Engineer: A tryptophan stands out on one strand of the site, where a loop and a helix of our 64-residue minibinder meet it. The target is a Streptomyces protein of peptidase inhibitor family I36.

Target sequence: MNRLASVLAATALAATSALALSGTAQAASAQTRPTADAVQISADCYTSGGKLYCSNQAHTPMYEHRSFSSRQVDMLETPWSVFNCWGHGDRHSGGNDIWYWTMGDLFARWGNVPASVVFTSQDPPAGMDQC

Starting binder: VLIELDVDNATDEELENFYQYIKADEELYAMFYKEFAGMPGQPTQKETMKLAYDVYLEYMKEKQ

Predicted starting complex, target first:
């Protein structure tokens, strides 16, 4: 999936308005265009099949365990991800101890992120599997 | 030409290189991402890359 071409480092700086939306999940533009349809998932979070589909903080580390002191194993680079299950770990700035398990964007390693970087309306969301 | 990858015996570098390869192809990555979303539980990197390679093979057959 075209993850928003966010890698355009250069101008990521150009976070001027334009389609900030396009930098978010809202703009599945044309990036072309006649390519096979990419599924555009909005910023609204939902659960399906026990998984959470949700926006998250871009460029955020993923941890081997549900602990900030554990080894970092990958990164979420894009602001929208699929999270397979949740569990309890270290408390974090989100005010709870909920962590989510997901696949990383750099190496396809799986790891944990704290709920503080996942933009749910409720932690854990209804319908999501616990692991 | 078809990329040959023995996922079970691949080094971390080989897996990383293949992952970056599929991510660079927008259509292929979209196909992978839909299948990855169906993986239950806590998959390993190798299980994930086996799925990715299977998707790659299917993609190459469709491109013919």
């Amino acid at each position: 999936m075209n993850r928003l071409a966010s890698v355009l480092a250069a101008t990521a700086l150009a976070a001027t308005s334009a389609l900030a939306l396009s930098g978010t999940a809202q703009a599945a533009s044309a990036q072309t265009r006649p390519t096979a349809d990419a599924v555009q998932i909005s910023a609204d979070c939902y659960t399906s099949g026990g998984k959470l589909y949700c926006s998250n903080q871009a460029h955020t580390p993923m941890y081997e365990h549900r602990s900030f002191s554990s080894r970092q194993v990958d990164m979420l680079e894009t602001p929208w991800s699929v999270f397979n299950c949740w569990g309890h770990g270290d408390r974090h700035s989100g005010g709870n101890d909920i962590w989510y398990w997901t696949m990383g964007d750099l190496f396809a390693r799986w790891g944990n992120v704290p709920a503080s970087v996942v933009f749910t309306s409720q932690d854990p969301p209804a319908g999501m599997d616990q692991c | 030409v078809l990329i040959e990858l023995d996922v079970d015996n691949a080094t971390d570098e080989e897996l990383e290189n293949f992952y970056q390869y599929i991510k660079a192809d927008e259509e292929l990555y979209a196909m992978f991402y839909k299948e990855f979303a169906g993986m239950p539980g806590q998959p390993t990197q190798k299980e994930t890359m086996k799925l990715a390679y299977d998707v790659y093979l299917e993609y190459m057959k469709e491109k013919q």

Analyst: Every structure and binding effect here is computed, not measured. Each trial makes substitutions in the incumbent, the best binder so far, and is judged against it.

Engineer: Can proline 43 to tryptophan, in the binder's loop between helices 2 and 3, be regarded as beneficial?

Analyst: No, it is predicted to be highly detrimental. Pro43 rests against the target's Trp110, and with tryptophan in its place no reliable bound arrangement emerges. The large ring may not fit, or the loop may need proline's rigidity. The starting design stays.

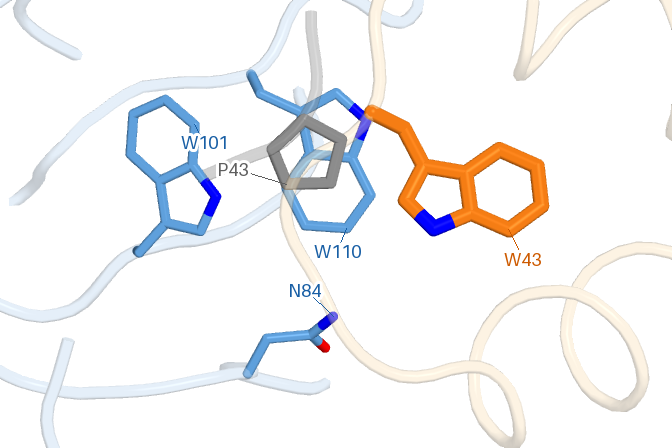
Proline 43 to tryptophan, with the old side chain gray, the new one orange, and target residues Asn84, Trp101 and Trp110 blue. The close-ups each come from a single predicted structure, whose polar contacts are dashed; the text follows the consensus of the predictions, so the two can differ.

Engineer: How would methionine 39 to glutamate, in the same loop, change the interaction?

Analyst: It is expected to weaken it, so Met39 stays. Either residue hydrogen bonds through its backbone to the target's Lys51 and Asn84. Those unchanged contacts don't explain the loss, though a negative charge near the lysine evidently brings no net benefit.

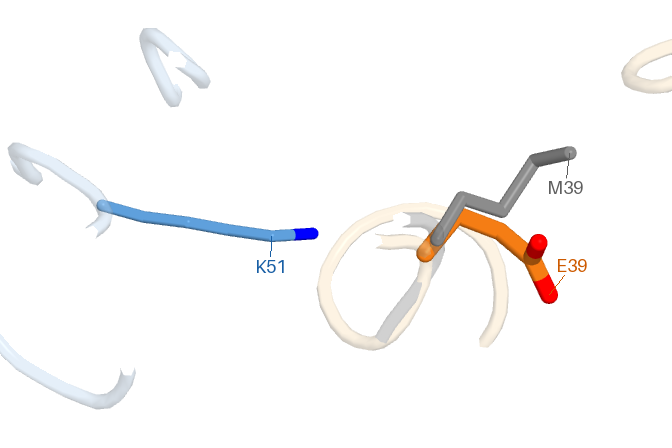
Methionine 39 to glutamate, beside the target's Lys51.

Engineer: Does the methionine 39 to isoleucine variant bind more tightly or more loosely than the incumbent?

Analyst: Neither; it is predicted to bind about as well. The backbone bonds to the target's Lys51 and Asn84 persist, and the binder's Phe36 gains a backbone bond to that lysine. Another hydrophobic side chain of similar size seems acceptable, but the incumbent keeps methionine.

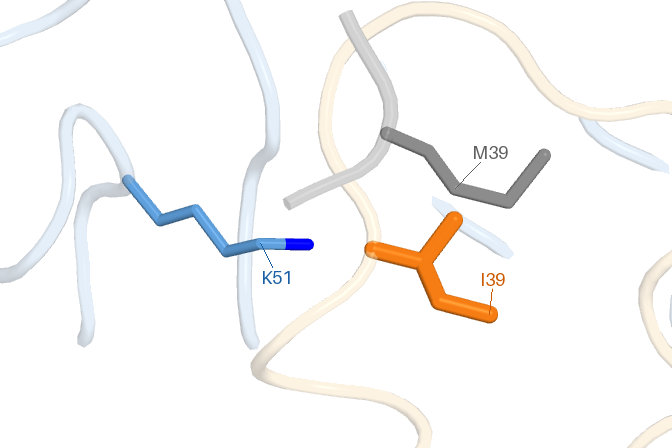
Methionine 39 to isoleucine, with the target's Lys51.

Engineer: Would proline 43 to aspartate leave the binder binding any differently?

Analyst: Yes, far more weakly in the prediction, and it is set aside. Asp43 still touches the target's Trp110, but the binder shifts. Its Tyr19 loses a hydrogen bond to the target's Gly104 backbone, and its Met39 and Gly41 lose their backbone bonds to the target's Asn84. Proline probably holds the loop in a shape that lines up these other contacts.

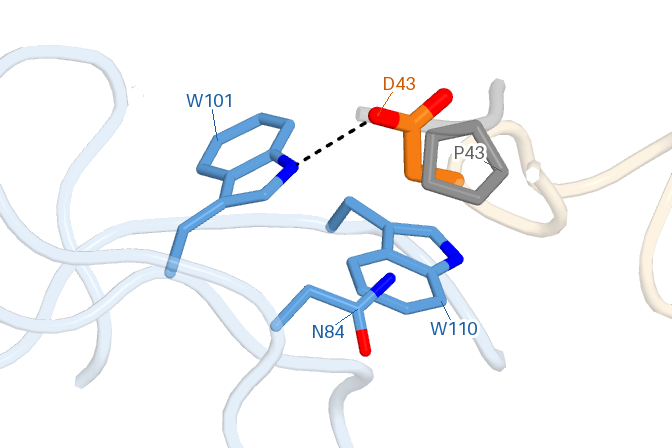
Proline 43 to aspartate, among target residues Asn84, Trp101 and Trp110.

Engineer: Say we put tyrosine 29 to isoleucine and phenylalanine 36 to tryptophan into helix 2. Gain, loss, or no real change?

Analyst: A predicted loss, so neither is kept. Ile29 gives up the tyrosine's contact with the target's Met1, while Trp36 meets the target's Val82, Met103 and Trp110 just as phenylalanine does. The lost contact or the added bulk could be responsible; the pair doesn't separate them.

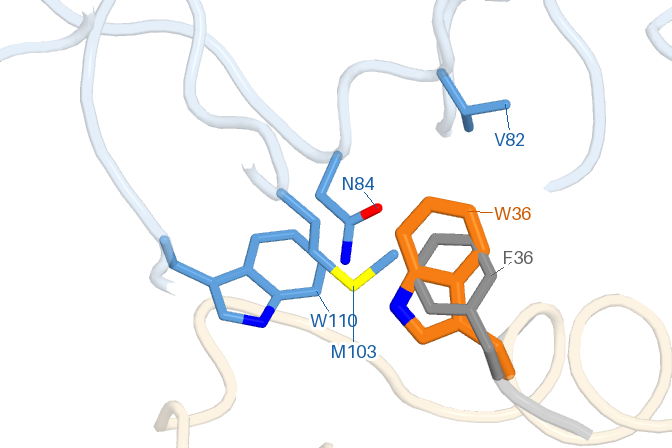
Phenylalanine 36 to tryptophan, the old binder laid onto the new pose, with target residues Val82, Asn84, Met103 and Trp110.

Engineer: How does tyrosine 19 to glutamate, in helix 1, change affinity?

Analyst: It is predicted to lower it sharply. Tyr19 bonds to the target's Gly104 backbone and lies along its Asp105, Leu106, Phe107 and Ala108. The glutamate variant finds no convincing placement and is dropped. A charged group is probably a poor replacement for a ring against this largely nonpolar stretch.

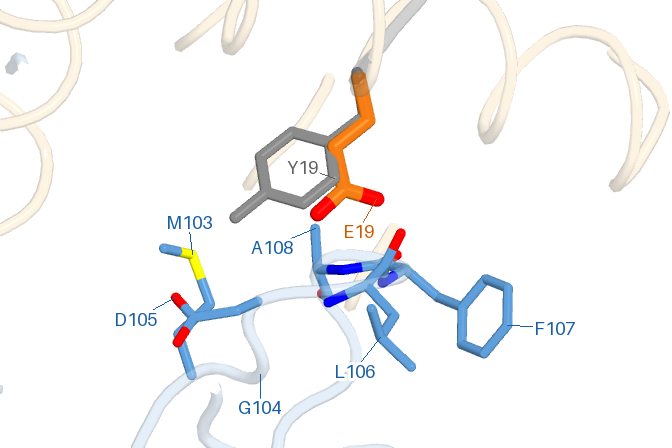
Tyrosine 19 to glutamate, laid onto the earlier design's pose, with target residues Met103 through Ala108.

Engineer: Can glycine 38 to proline, at the end of helix 2, together with methionine 39 to phenylalanine, be counted as beneficial?

Analyst: No, the pair is computed to be detrimental, and the incumbent stands. Gly38 only grazes the target's Lys51, whereas Pro38 makes a backbone hydrogen bond to it. Phe39 retains the backbone bonds to the target's Lys51 and Asn84. The binder shifts, however, perhaps to accommodate the stiffer backbone or the larger side chain.

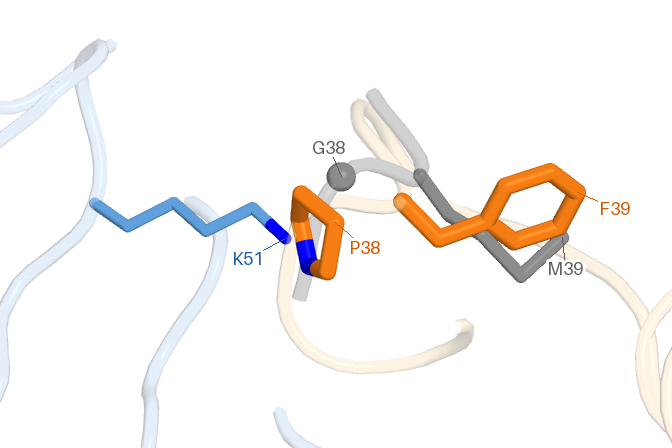
Glycine 38 to proline and methionine 39 to phenylalanine, near the target's Lys51.

Engineer: How would lysine 23 to histidine in helix 1, with glutamine 42 to leucine in the loop, change the interaction?

Analyst: It would weaken it greatly, by the prediction. Lys23 hydrogen bonds to the target's Asp105 backbone, and Gln42 sits against the target's Trp101 and Cys131. With both replaced, the binder has no dependable position. Histidine may lack lysine's reach, but either substitution could be at fault, and neither goes forward.

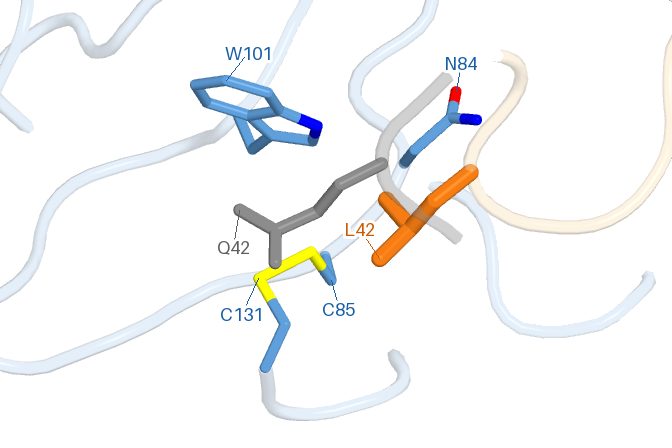
Glutamine 42 to leucine, with target residues Asn84, Cys85, Trp101 and Cys131.

Engineer: With tyrosine 33 to phenylalanine in helix 2 and glutamine 45 to serine in helix 3, is binding tighter or looser?

Analyst: Much looser, as modelled, so both are discarded. Tyr33 touches the target's Val82 and bonds to its backbone; Gln45 bonds to the target's Phe107 backbone and touches its Ala108. The variant yields no trustworthy complex. Removing the tyrosine's hydroxyl and shortening the glutamine could each cost a hydrogen bond, but their shares are unknown.

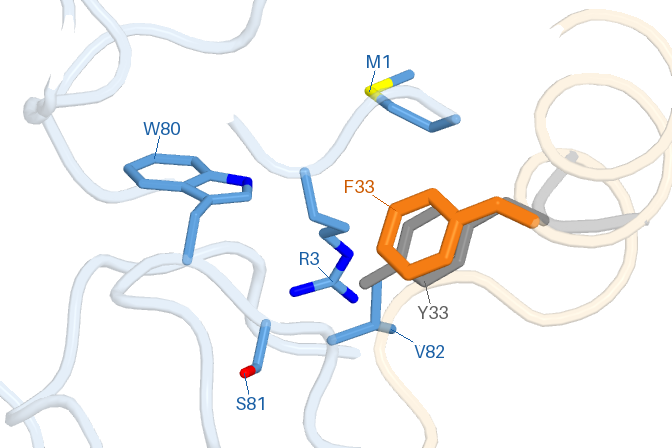
Tyrosine 33 to phenylalanine, laid onto the earlier design's pose, with target residues including Trp80, Ser81 and Val82.

Engineer: Would tyrosine 19 to serine make the binder bind any differently?

Analyst: Yes, it is expected to bind far more weakly, and it is not kept. No clear binding geometry remains. Serine has a hydroxyl too, but is probably too small to cover the target's stretch from Asp105 to Ala108 as the ring does.

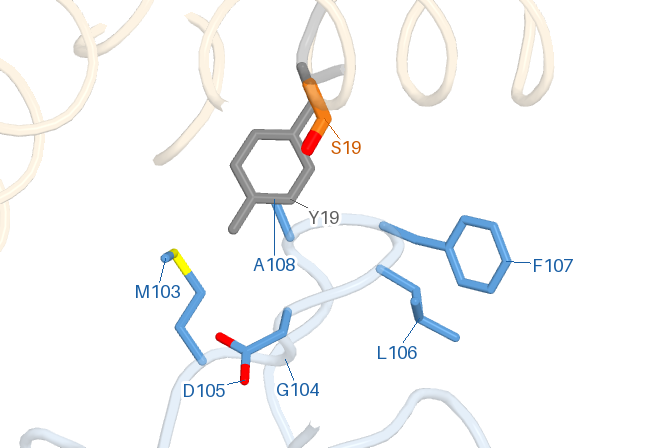
Tyrosine 19 to serine, beside target residues Met103 through Ala108.

Engineer: Say we make it tyrosine 19 to phenylalanine. Gain, loss, or no real change?

Analyst: A predicted gain, and this becomes the incumbent. Phe19 gives up the hydrogen bond to the target's Gly104, keeps the packing from Asp105 to Ala108, and adds the target's Met103. Taken with glutamate and serine, this suggests that the aromatic ring is what matters and the hydroxyl is dispensable.

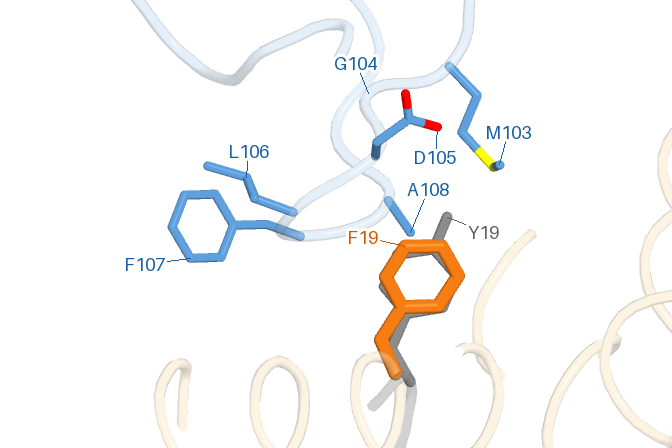
Tyrosine 19 to phenylalanine, with target residues Met103 through Ala108.

Engineer: How does methionine 39 to glycine change affinity?

Analyst: The computed affinity falls steeply, so Met39 stays. Gly39 keeps the backbone bond to the target's Lys51 but loses the one to Asn84. The binder's Phe36 also parts from the target's Val82, and its Gln42 from the target's Cys131. Glycine may loosen the loop: a side chain can matter even where the backbone makes the contacts.

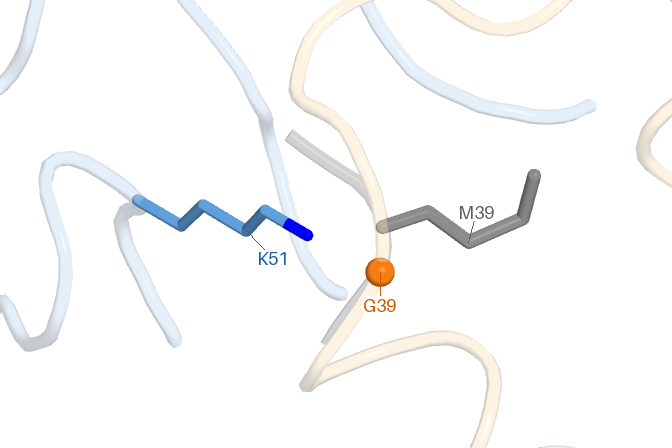
Methionine 39 to glycine, the old binder laid onto the new pose, with the target's Lys51.

Engineer: Can threonine 44 to valine, in the loop just before helix 3, be regarded as beneficial?

Analyst: No, it is predicted to be very detrimental and is dropped. Thr44 only brushes the target's Trp110, yet the valine variant has no settled place on the target. So slight a contact doesn't explain that. Threonine often caps the start of a helix with its hydroxyl, which valine lacks, so the damage may lie within the binder.

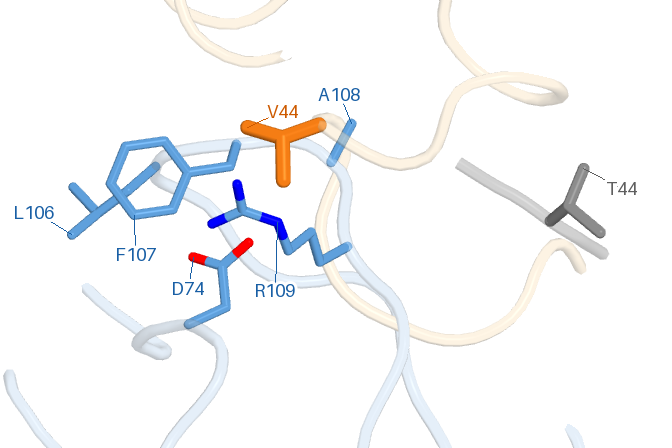
Threonine 44 to valine, laid onto the earlier design's pose, with target residues Asp74 and Leu106 through Arg109.

Engineer: How would glutamate 16 to aspartate in helix 1, with glutamine 45 to phenylalanine, change the interaction?

Analyst: It is predicted to strengthen it greatly, and both join Phe19 in the incumbent. Glu16 leans on the target's Phe107, whereas Asp16 forms a salt bridge with the target's Arg109, which loses its bridge to the binder's Asp12. Phe45 forgoes glutamine's bond to the Phe107 backbone but still lies against the target's Ala108 and Arg109.

Elsewhere, the binder's Lys23 gains a bond to the target's Leu106 backbone, and its Tyr33 and Ala37 pick up the target's Met103 and Val82 respectively. Its Phe19 loses touch with Met103 and Asp105. A carboxylate and a flat ring plausibly both suit an arginine, but neither substitution can take the credit alone.

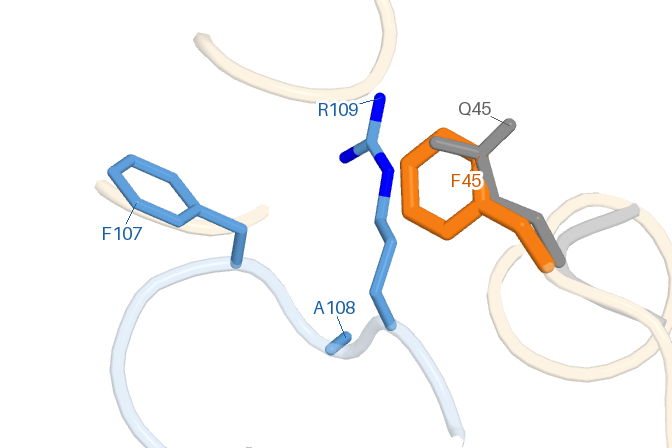
Glutamine 45 to phenylalanine, the old binder laid onto the new pose, with target residues Phe107, Ala108 and Arg109.

Engineer: With threonine 48 to tyrosine and aspartate 54 to methionine, both in helix 3, is binding tighter or looser than the incumbent's?

Analyst: Far looser in the prediction, so neither is adopted. Thr48 hydrogen bonds to the target's Trp110. Tyr48 instead bonds to the target's Thr78 and rests against it and Trp80, with the binder docked differently. Position 54 makes no lasting contact in either form, which casts suspicion on the bulky tyrosine without isolating it.

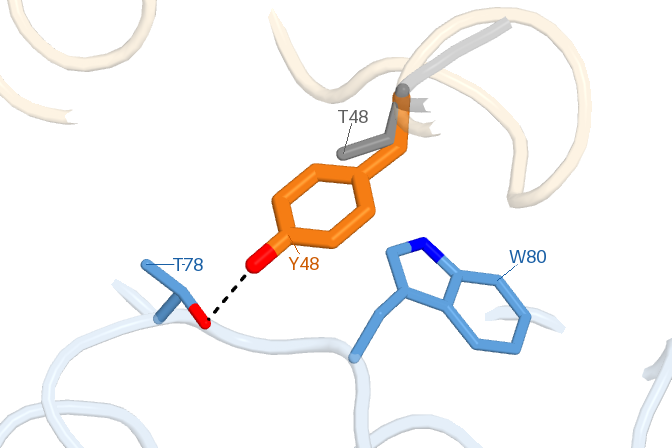
Threonine 48 to tyrosine, the old binder laid onto the new pose, with target residues Thr78 and Trp80.

Engineer: Would phenylalanine 36 to alanine leave the binder binding any differently?

Analyst: Yes, more strongly, as modelled, and Ala36 enters the incumbent. Phe36 contacts the target's Met103 and Trp110; alanine retains only Met103, and the binder shifts. Reduced contact doesn't itself explain a gain, but a small side chain may let the binder seat better. That fits the loss with tryptophan here, although that trial carries a second substitution.

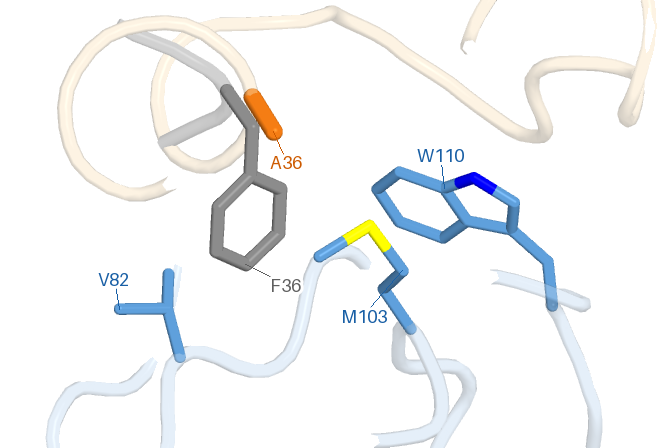
Phenylalanine 36 to alanine, with target residues Val82, Met103 and Trp110.

Engineer: Say we introduce proline 43 to isoleucine. Gain, loss, or no real change?

Analyst: A large predicted loss, so Pro43 stays. Ile43 still meets the target's Trp110, and the binder's Tyr33 gains packing against the target's Val82. But hydrogen bonds vanish from the binder's Lys23, Ala37 and Gly41 to the target's Leu106, Lys51 and Asn84 respectively. With aromatic, acidic and aliphatic replacements all faring badly, proline's constraint on the backbone is the likely requirement.

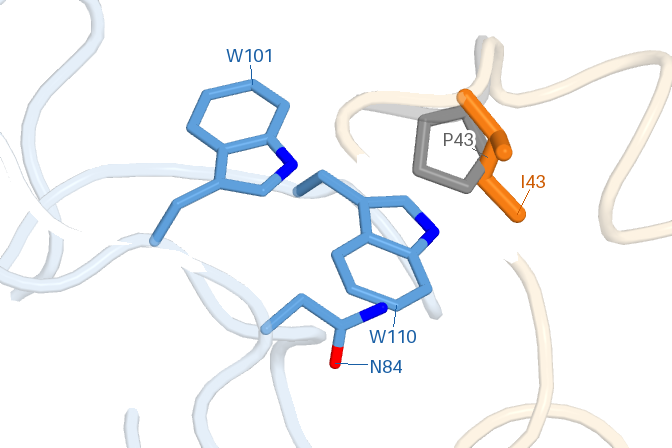
Proline 43 to isoleucine, among target residues Asn84, Trp101 and Trp110.

Engineer: How does glutamine 20 to leucine in helix 1, with phenylalanine 45 to leucine, change affinity?

Analyst: It is expected to lower it, and the incumbent stands. Leu20 has no side-chain group to replace glutamine's hydrogen bond to the target's Leu106 backbone, and makes no stable contact. Leu45 keeps the target's Arg109 but loses its Ala108. Either loss could account for the result.

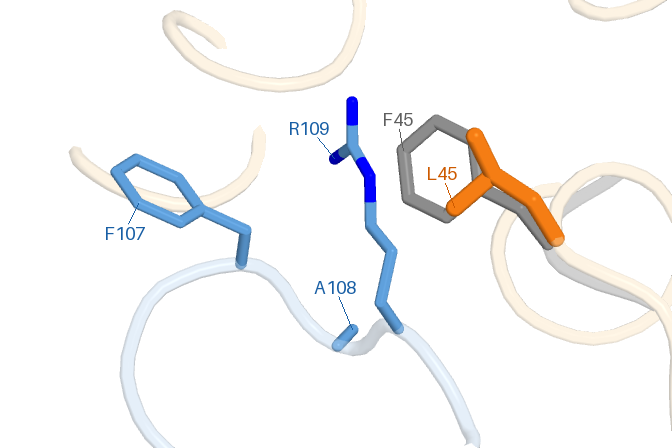
Phenylalanine 45 to leucine, with target residues Phe107, Ala108 and Arg109.

Engineer: Which design ranks best overall?

Analyst: The one carrying glutamate 16 to aspartate, tyrosine 19 to phenylalanine, phenylalanine 36 to alanine and glutamine 45 to phenylalanine. It is predicted to bind far better than the start, with a confidently modelled interface.

Final binder: VLIELDVDNATDEELDNFFQYIKADEELYAMFYKEAAGMPGQPTFKETMKLAYDVYLEYMKEKQ

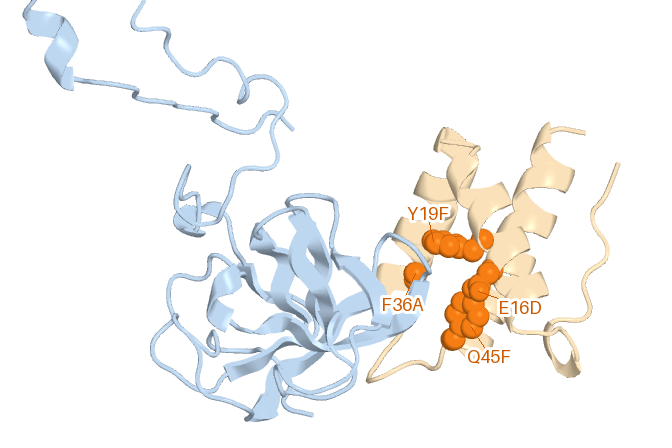
The whole final complex, with the target pale blue, the binder pale orange, and side chains that differ from the start as orange spheres.

Engineer: What does this target want from a binder?

Analyst: The predictions favor phenylalanine at binder position 19, covering the target's Leu106, Phe107 and Ala108, and a small alanine at 36 against its Met103. They favor Asp16 and Phe45 as a pair around the target's Arg109. In the binder's loop, they favor proline at 43 against the target's Trp110, threonine at 44, and methionine or isoleucine at 39, where the backbone bonds to the target's Lys51 and Asn84.

The best design also keeps Gln20, Lys23 and Tyr33 bonding to the target's backbone, Thr48 bonding to its Trp110, and Gln42 against its Cys85, Trp101 and Cys131, though these binder positions are tested only in paired substitutions. The predictions argue against a small polar or acidic residue at 19, glycine or glutamate at 39, valine at 44 and replacing Pro43, and less certainly against added bulk at 36 or 48.